Designing an antibody against ribonuclease VapC

The target is ribonuclease VapC from Microbacteriaceae: MIIVDTNVWSESLRPQPDQAVLAWLREQHREAHLAVTTVHELQFGVLNMPEGARKESLERAVSRMLVQLAPRVISYDYAAAIAHAELRHHARETGRAISSEDGQILAIAALNGASIATRNVRDFDGFGVPIVNPWEAS

The starting antibody Fv, numbered sequentially along each chain: VH: QVQLQQSGAELVKPGASVKLSCKASGYISPASNMNWVRQRPEQGLEWIGWITLYYGNTQYNEKFKGKATLTTDTSSSTAYMQLSRLTSEDSAVYFCARQVGYVGMAYWGQGTLVTVSA VL: DIVMTQSPATLSVTPGDRVSLSCRASQSILSSLHWYQQKSHESPRLLIKYASELESGIPSRFSGSGSGSDFTLSINSVEPEDVGVYYCQNLYSLPFTFGAGTKLELK

Co-folded model of the target and the binder:
Amino acid sequence: MIIVDTNVWSESLRPQPDQAVLAWLREQHREAHLAVTTVHELQFGVLNMPEGARKESLERAVSRMLVQLAPRVISYDYAAAIAHAELRHHARETGRAISSEDGQILAIAALNGASIATRNVRDFDGFGVPIVNPWEAS
Amino acid sequence: QVQLQQSGAELVKPGASVKLSCKASGYISPASNMNWVRQRPEQGLEWIGWITLYYGNTQYNEKFKGKATLTTDTSSSTAYMQLSRLTSEDSAVYFCARQVGYVGMAYWGQGTLVTVSA
Amino acid sequence: DIVMTQSPATLSVTPGDRVSLSCRASQSILSSLHWYQQKSHESPRLLIKYASELESGIPSRFSGSGSGSDFTLSINSVEPEDVGVYYCQNLYSLPFTFGAGTKLELK
């Protein structure tokens, strides 16, 4: 199981997506999952766009993506909340910063024994969850 | 305090299977993984794989796929590793090591010696 | 797989010596490296987390440094009880690979 971060899914929505990232997503199609947090981030990102044709086009694209990915969404449940609290406490004790969103994704990944696929490897490094960078994978 | 108690030494014949256990005591975070590590005589450490103690999800080093099978019994806080089709190359000490939350393998069991002899 | 290369393979020391053990990763692992000590007939013991964080209960004569692909474990003043094998471990990506170890022994 690989929890794929928002920036990796978002790459497929760009006008000229990185073909290596798209190939990586195709190769990982059975293992690739997303935290419910990523659903929130994708939807919020679209809602924040200026009104116009580009926003409407991206709304449709994100809607289609989320329907297709619905069976692969992993919820932030009771156990994830406990794991997240422990992660946040550890981050405080070691002087590491972590956003609430990245903390949720880390907790979900840790709880499920998953790796995280992300471009922002530094945001997730140091929390005991293995990392894959699809931009640097062969 | 977290402590890990492993099962006793095993002497087995080639082709047999063996099931090793590792019992955790103390608080067990839902994000805990039980790791298994092999150390062959006069050699270093090899990561075999892990299993999440809450959901039983596994990750294996590809080298050990088909050789090792990891399971858990969450009611007893016990992790198991079955080693299949043993050969003399599988003679080693096998450690369990618990990853606590986000800090790596901080807690190690005492190790279980497996000897494969005709 | 990320290959962890440790040097030297064996280090002979006198008590009181300052020593440094090297570990190199085959690619950047940022700071996701742990150091372990294994004494004869014992389980490995975690010494250093994430390249430089001293584990609770470990003597302050131990320290770690480095990031990226080059890491160092230092012992400020070696004591006889420090004899054993020292391993570094990649925690950046699966599989979690260990170095071959550096054996620390007394002259």
């Amino acid at each position: 199981m690989i929890i794929v971060d928002t920036n990796v899914w978002s790459e497929s929505l760009r006008p000229q997506p990185d073909q290596a990232v798209l190939a990586w997503l195709r190769e990982q199609h059975r293992e690739a999952h997303l935290a419910v947090t990523t659903v929130h981030e994708l939807q919020f990102g679209v809602l924040n766009m200026p009104e116009g044709a580009r926003k409407e086009s991206l709304e449709r694209a994100v809607s289609r993506m989320l329907v297709q990915l619905a069976p692969r969404v992993i919820s932030y449940d009771y156990a994830a909340a406990i794991a997240h609290a422990e992660l946040r406490h550890h981050a405080r004790e070691t002087g590491r910063a972590i956003s609430s969103e990245d903390g949720q994704i880390l907790a979900i990944a840790a709880l499920n024994g998953a790796s995280i696929a992300t471009r922002n490897v530094r945001d997730f490094d140091g929390f005991g969850v293995p990392i894959v960078n699809p931009w640097e994978a062969s | 305090q977290v402590q890990l108690q492993q099962s006793g030494a095993e002497l087995v014949k080639p082709g047999a299977s063996v099931k090793l256990s590792c019992k955790a005591s103390g608080y067990i975070s839902p994000a805990s993984n039980m790791n298994w590590v092999r150390q062959r005589p006069e050699q270093g450490l090899e990561w075999i794989g892990w299993i999440t103690l809450y959901y039983g999800n596994t990750q294996y080093n590809e080298k050990f796929k088909g050789k090792a099978t990891l399971t858990t019994d969450t009611s007893s806080s016990t992790a198991y590793m079955q080693l299949s089709r043993l050969t003399s190359e599988d003679s080693a000490v096998y450690f369990c090591a618990r990853q606590v939350g986000y800090v790596g393998m901080a807690y190690w069991g005492q190790g279980t010696l497996v000897t494969v002899s005709a | 797989d990320i290959v962890m290369t440790q040097s030297p393979a064996t280090l002979s020391v006198t008590p009181g010596d300052r020593v440094s053990l090297s570990c190199r990763a085959s690619q950047s692992i940022l700071s996701s490296l742990h150091w372990y000590q294994q004494k004869s007939h014992e389980s490995p013991r975690l010494l250093i987390k994430y390249a430089s964080e001293l584990e609770s209960g470990i003597p302050s004569r131990f320290s770690g440094s480095g990031s990226g692909s080059d890491f160092t474990l230092s012992i400020n003043s070696v004591e006889p009880e420090d004899v054993g094998v020292y391993y570094c471990q990649n925690l950046y990506s699966l599989p979690f690979t260990f170095g071959a170890g550096t054996k620390l022994e007394l002259k």

All structures and outcomes here are computed, and none has been tested by experiment.

What do light I29L and Y50H do to the starting design, our baseline? Predicted binding is about the same, so neither is kept. The histidine still rests on target G126 but loses the tyrosine's hydrogen bond to the target G128 backbone. A new bond from light S31 to target D125 may compensate.

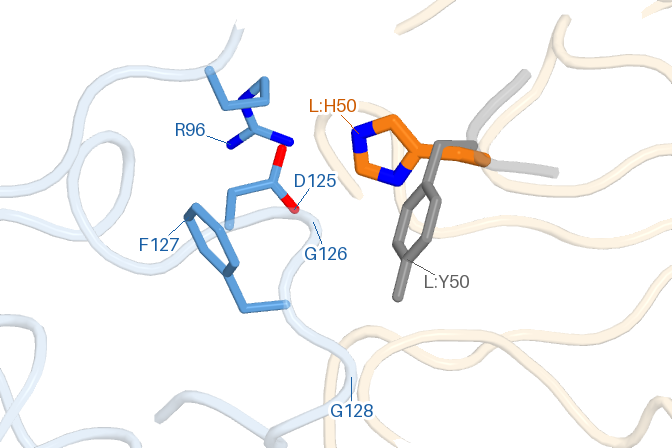
Light Y50H near target G126 and G128, with the old side chain gray, the new one orange and target residues blue. In every panel, a dashed line is a polar contact in that particular model; the text goes by what most predictions agree on, which may be fewer bonds.

How does a mutant with heavy Y102H and light S31T, S32R and F96Y fare? Predicted binding is far weaker. Heavy Y102 had lain against target E86, L87, A110 and F127, and light S32 had hydrogen-bonded to target D125. The mutant cannot be placed reliably, so what replaces those contacts is unknown.

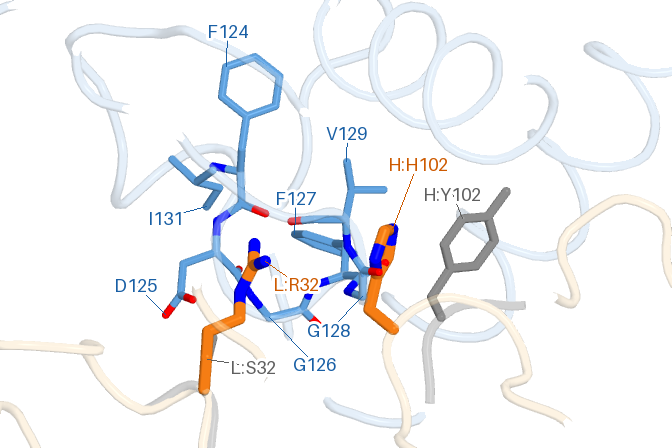
Heavy Y102H and light S32R, laid onto the earlier pose, near target D125 and F127.

What about heavy Y102N with light S32D and Y50E? This mutant is predicted to bind much more weakly. The small asparagine gives up the tyrosine's contacts with the target helices, and the glutamate only brushes target G126. Light D32 puts a negative charge beside target D125, probably turning a hydrogen bond into repulsion.

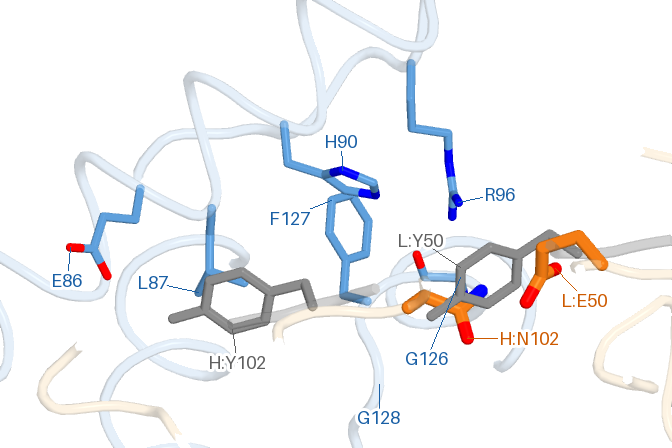
Heavy Y102N and light Y50E near target E86, L87 and G126.

Do heavy A31G and light L94I help or hurt? The pair is computed to be unfavorable. The isoleucine keeps its contact with target P130, but glycine lacks the methyl group that met target A110, which may leave a gap.

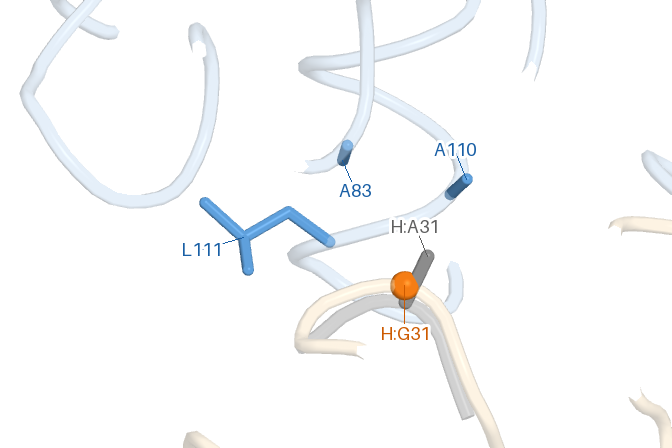
Heavy A31G near target A83, A110 and L111.

What follows from heavy T52L and light Y50F? Predicted binding is much weaker, with no dependable binding arrangement. Heavy T52 had skimmed target residues 110 to 113, where leucine may be too bulky. Phenylalanine also lacks the hydroxyl available for bonding to target G128.

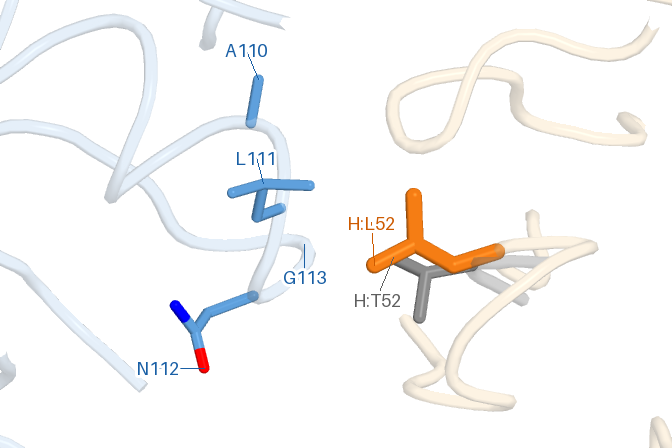
Heavy T52L beside target A110 to G113.

How do heavy Y55K and Q99Y compare? Predicted binding is stronger, and this mutant becomes the baseline. The lysine hydrogen-bonds to target N112, where the old tyrosine bonded to target D77. Heavy Y99 keeps the glutamine's bond to the target G128 backbone and adds a ring against that glycine, whose lack of a side chain allows a close approach. Either mutation could be responsible.

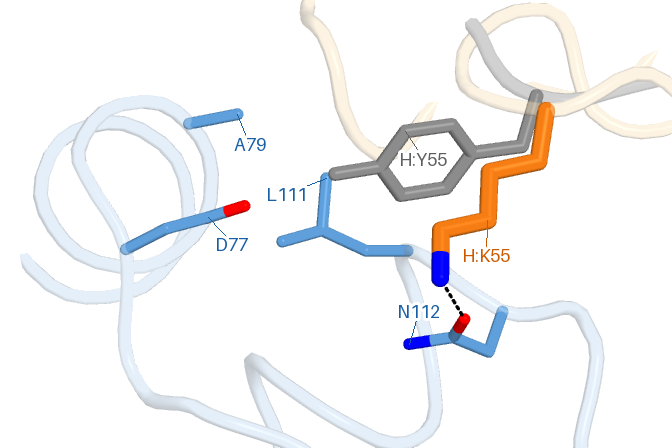
Heavy Y55K near target D77, L111 and N112.

What happens with heavy I28T and light S31T and E55D? The mutant is predicted to bind more tightly, and all three are carried forward. The contacts do not explain why: light T31 bonds to target D125 just as the serine did, and the other two positions have no lasting hold on the target.

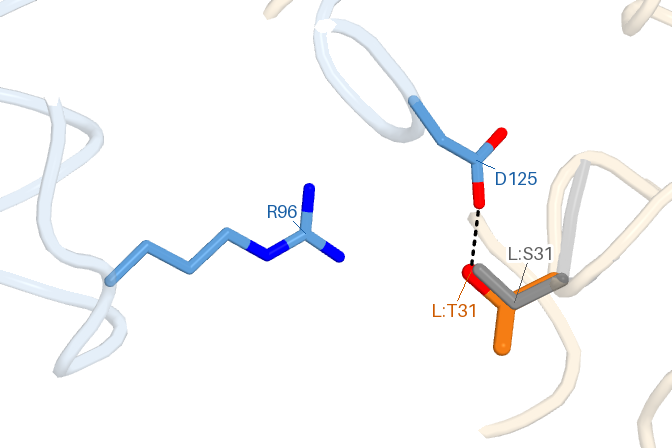
Light S31T near target D125.

Where do heavy T52N and Y102K with light E53R and L94W lead? They are computed to be highly unfavorable, and the complex is too uncertain to read. The mutations replace the tyrosine that met target E86 and H90 and add bulk beside target P130, but the cause cannot be isolated.

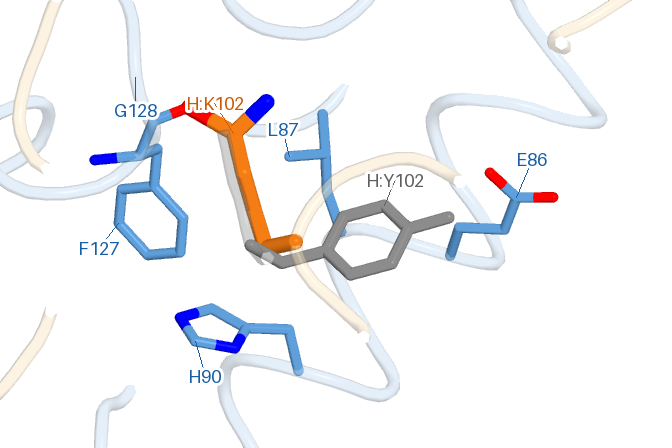
Heavy Y102K near target E86, L87 and H90.

What is the effect of heavy P30E and Q59R with light L94F? Predicted binding is weaker. The glutamate loses the proline's nonpolar contact with target I82, and the arginine loses the glutamine's bond to the target G113 backbone. Light F94 still meets target P130, but heavy W50 no longer does.

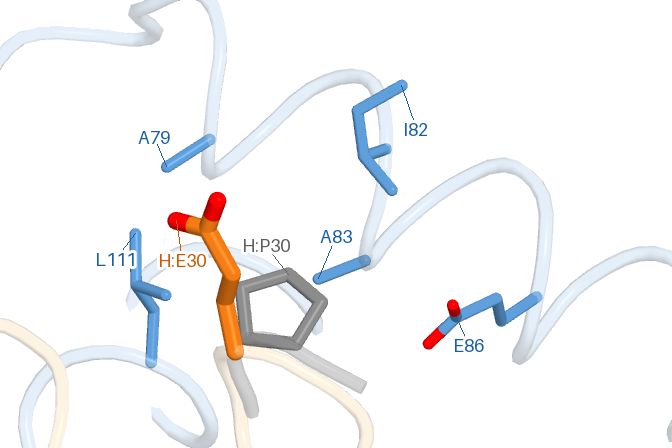
Heavy P30E near target A79, I82 and L111.

Do heavy S29N and light E53H make a difference? The mutant is predicted to bind more weakly. Asparagine preserves the bond to target E86, while histidine loses a faint contact with target H90 and T94. Elsewhere, heavy Y54 loses a bond to target D77, but these small shifts offer no clear explanation.

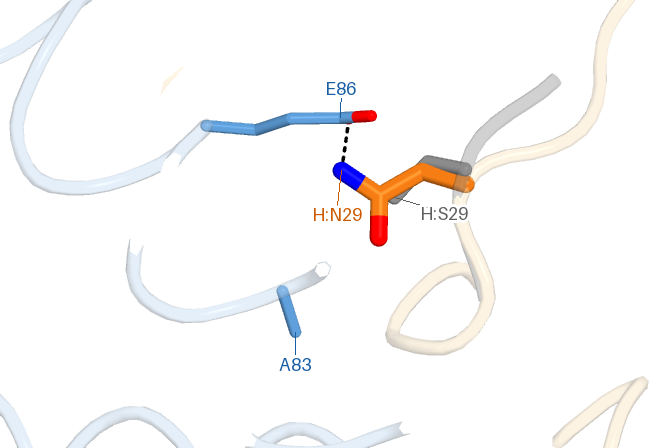
Heavy S29N near target A83 and E86.

What comes of heavy Y99H and G101A with light S93K and F96Y? Predicted binding hardly changes, and the baseline stays. The histidine loses its grip on target G128, while light Y96 still lies on target P130. Heavy Y102 trades its bond to target E86 for bonds to target A83 and H90, perhaps balancing the loss.

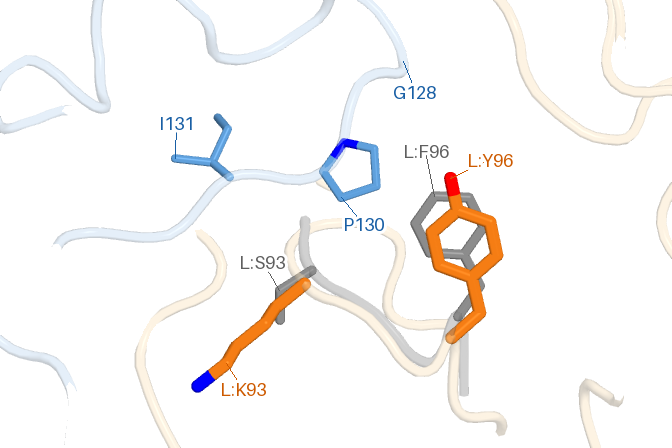
Light F96Y and S93K near target P130 and I131.

How about heavy A31L, T52V and G101K? Predicted binding is far weaker. The leucine reaches target A83, E86 and L87, the lysine presses on target A110 and G128, and the valine changes little. Yet heavy P30 leaves target I82, and heavy Y102 loses its bond to target E86. Two enlarged side chains beside target A110 may displace their neighbors.

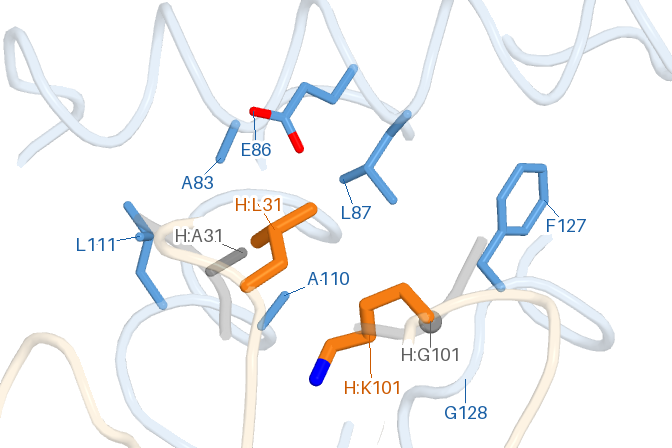
Heavy A31L and G101K near target L87, A110 and G128.

What do heavy G101L and light T31N and F96M bring? They are computed to be unfavorable. The leucine gains nonpolar contact with target L87, A110 and F127, but heavy Y102 again loses its bond to target E86. The asparagine also drops the bonds to target D125, and the methionine leaves target P130.

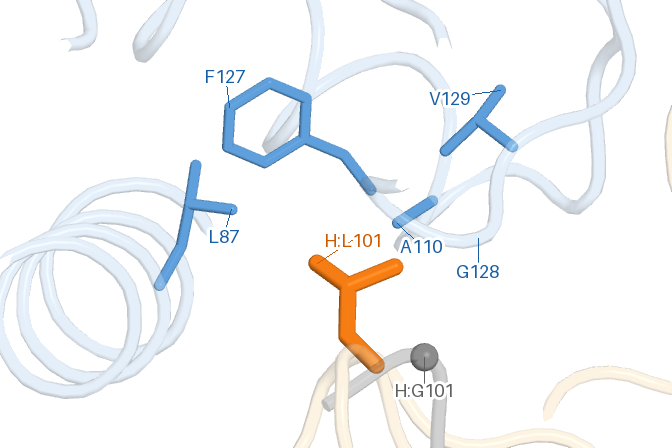
Heavy G101L near target L87, A110 and F127.

How does heavy T52L fare alongside light E53N, S93F and L94V? This mutant is predicted to bind far more weakly. The leucine presses against target N112, while nearby heavy Y54 loses target D77 and L111, which suggests crowding. Light F93 reaches target P130, but the shorter light V94 and heavy W50 both lose it.

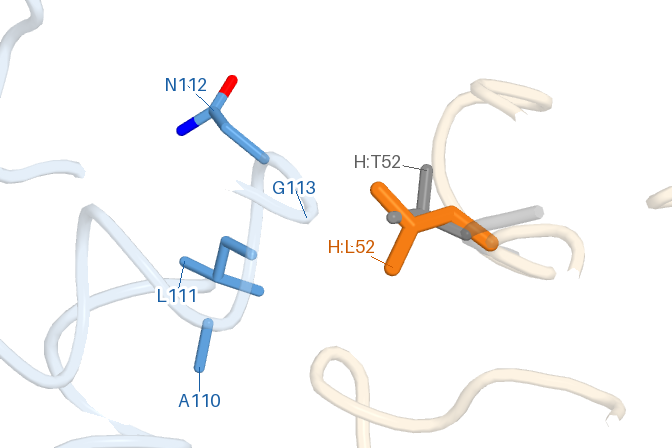
Heavy T52L near target L111, N112 and G113.

What results from heavy Y102I with light L30V, T31Q and Y50K? Predicted binding is weaker. The isoleucine meets target L87 and F127 but cannot hydrogen-bond to target E86. The valine falls short of target V121 and R122, and the glutamine only grazes target D125. Although the lysine bonds to target H90 and G126, both it and heavy Y99 let go of target G128.

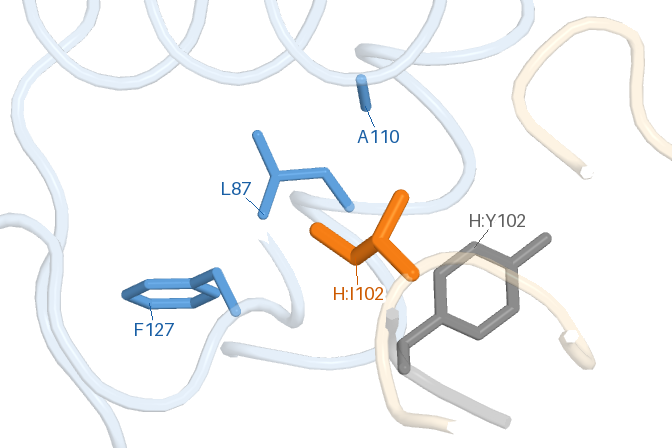
Heavy Y102I near target L87, A110 and F127, with the old binder laid onto the new pose.

What about heavy S29T, Y99F and Y102L with light L94S? The set is computed to be strongly unfavorable. The threonine keeps its bond to target E86. The leucine settles among target A83, L87, L106 and A110 but abandons target E86 and H90. The phenylalanine, lacking a hydroxyl, leaves target G128, and the small serine leaves target P130.

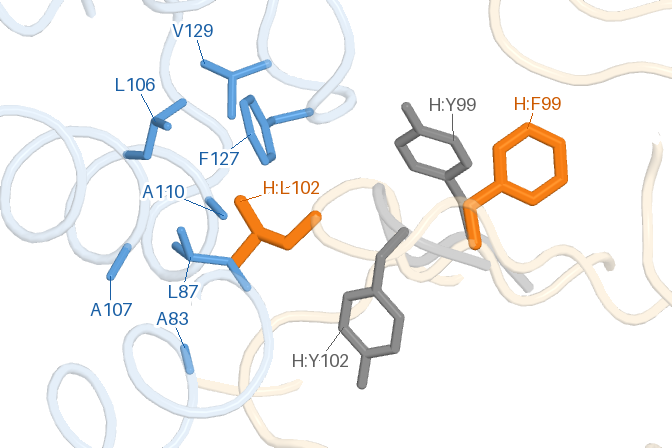
Heavy Y102L and Y99F near target L87, A110 and F127.

How do heavy A31I, T52A and V103E with light L91T perform? Predicted binding is stronger, and all four are kept. The isoleucine extends the alanine's contact with target A110 to target A83 and L87, a nonpolar patch that suits it. Heavy A52 may leave its neighbors more room, and heavy K55 now forms a salt bridge with target D77. Heavy E103 stays off the target and light T91 just brushes target P130, though no single mutation can take the credit.

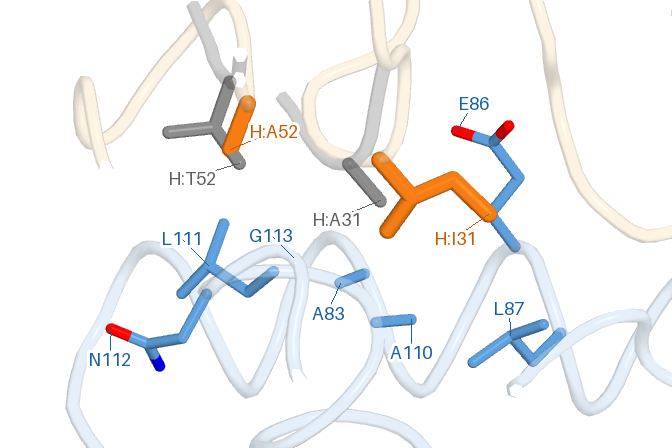
Heavy A31I and T52A near target A83, L87, A110 and N112.

This mutant is the best overall, with a confidently modelled interface and much stronger predicted binding than the start. It carries heavy I28T, A31I, T52A, Y55K, Q99Y and V103E, and light S31T, E55D and L91T.

Its sequence is: VH: QVQLQQSGAELVKPGASVKLSCKASGYTSPISNMNWVRQRPEQGLEWIGWIALYKGNTQYNEKFKGKATLTTDTSSSTAYMQLSRLTSEDSAVYFCARYVGYEGMAYWGQGTLVTVSA VL: DIVMTQSPATLSVTPGDRVSLSCRASQSILTSLHWYQQKSHESPRLLIKYASELDSGIPSRFSGSGSGSDFTLSINSVEPEDVGVYYCQNTYSLPFTFGAGTKLELK

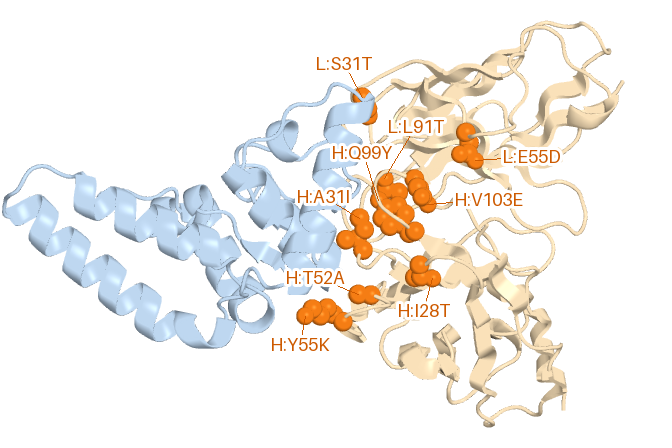
The final complex, with the target pale blue, the binder pale orange and changed side chains as orange spheres.

What, then, does this target want? Along its helices, the predictions favor tyrosine at heavy 102, combining a broad ring with a hydrogen bond to target E86, and serine at heavy 29 bonding to the same glutamate. Isoleucine at heavy 31 covers the nonpolar patch around target A110, although leucine appeared in a much poorer mutant. Lysine at heavy 55 complements target D77.

Along the target's loops, the predictions favor tyrosines at heavy 99 and light 50 for the G128 backbone, and small hydroxyl side chains at light 31 and 32 near D125. Heavy N57 and Q59 supply polar partners for target N112 and G113. Heavy W50 and light L94 and F96 surround target P130 with nonpolar surface, while light L30 covers target V121 and light Y92 holds target I131.

Since mutations always came in groups, the warnings are inferences. The predictions argue against replacing heavy Y102 or light L94, enlarging heavy 52, putting long side chains at heavy 101, or placing a negative charge beside target D125. They favor new contacts that leave the existing ones largely intact.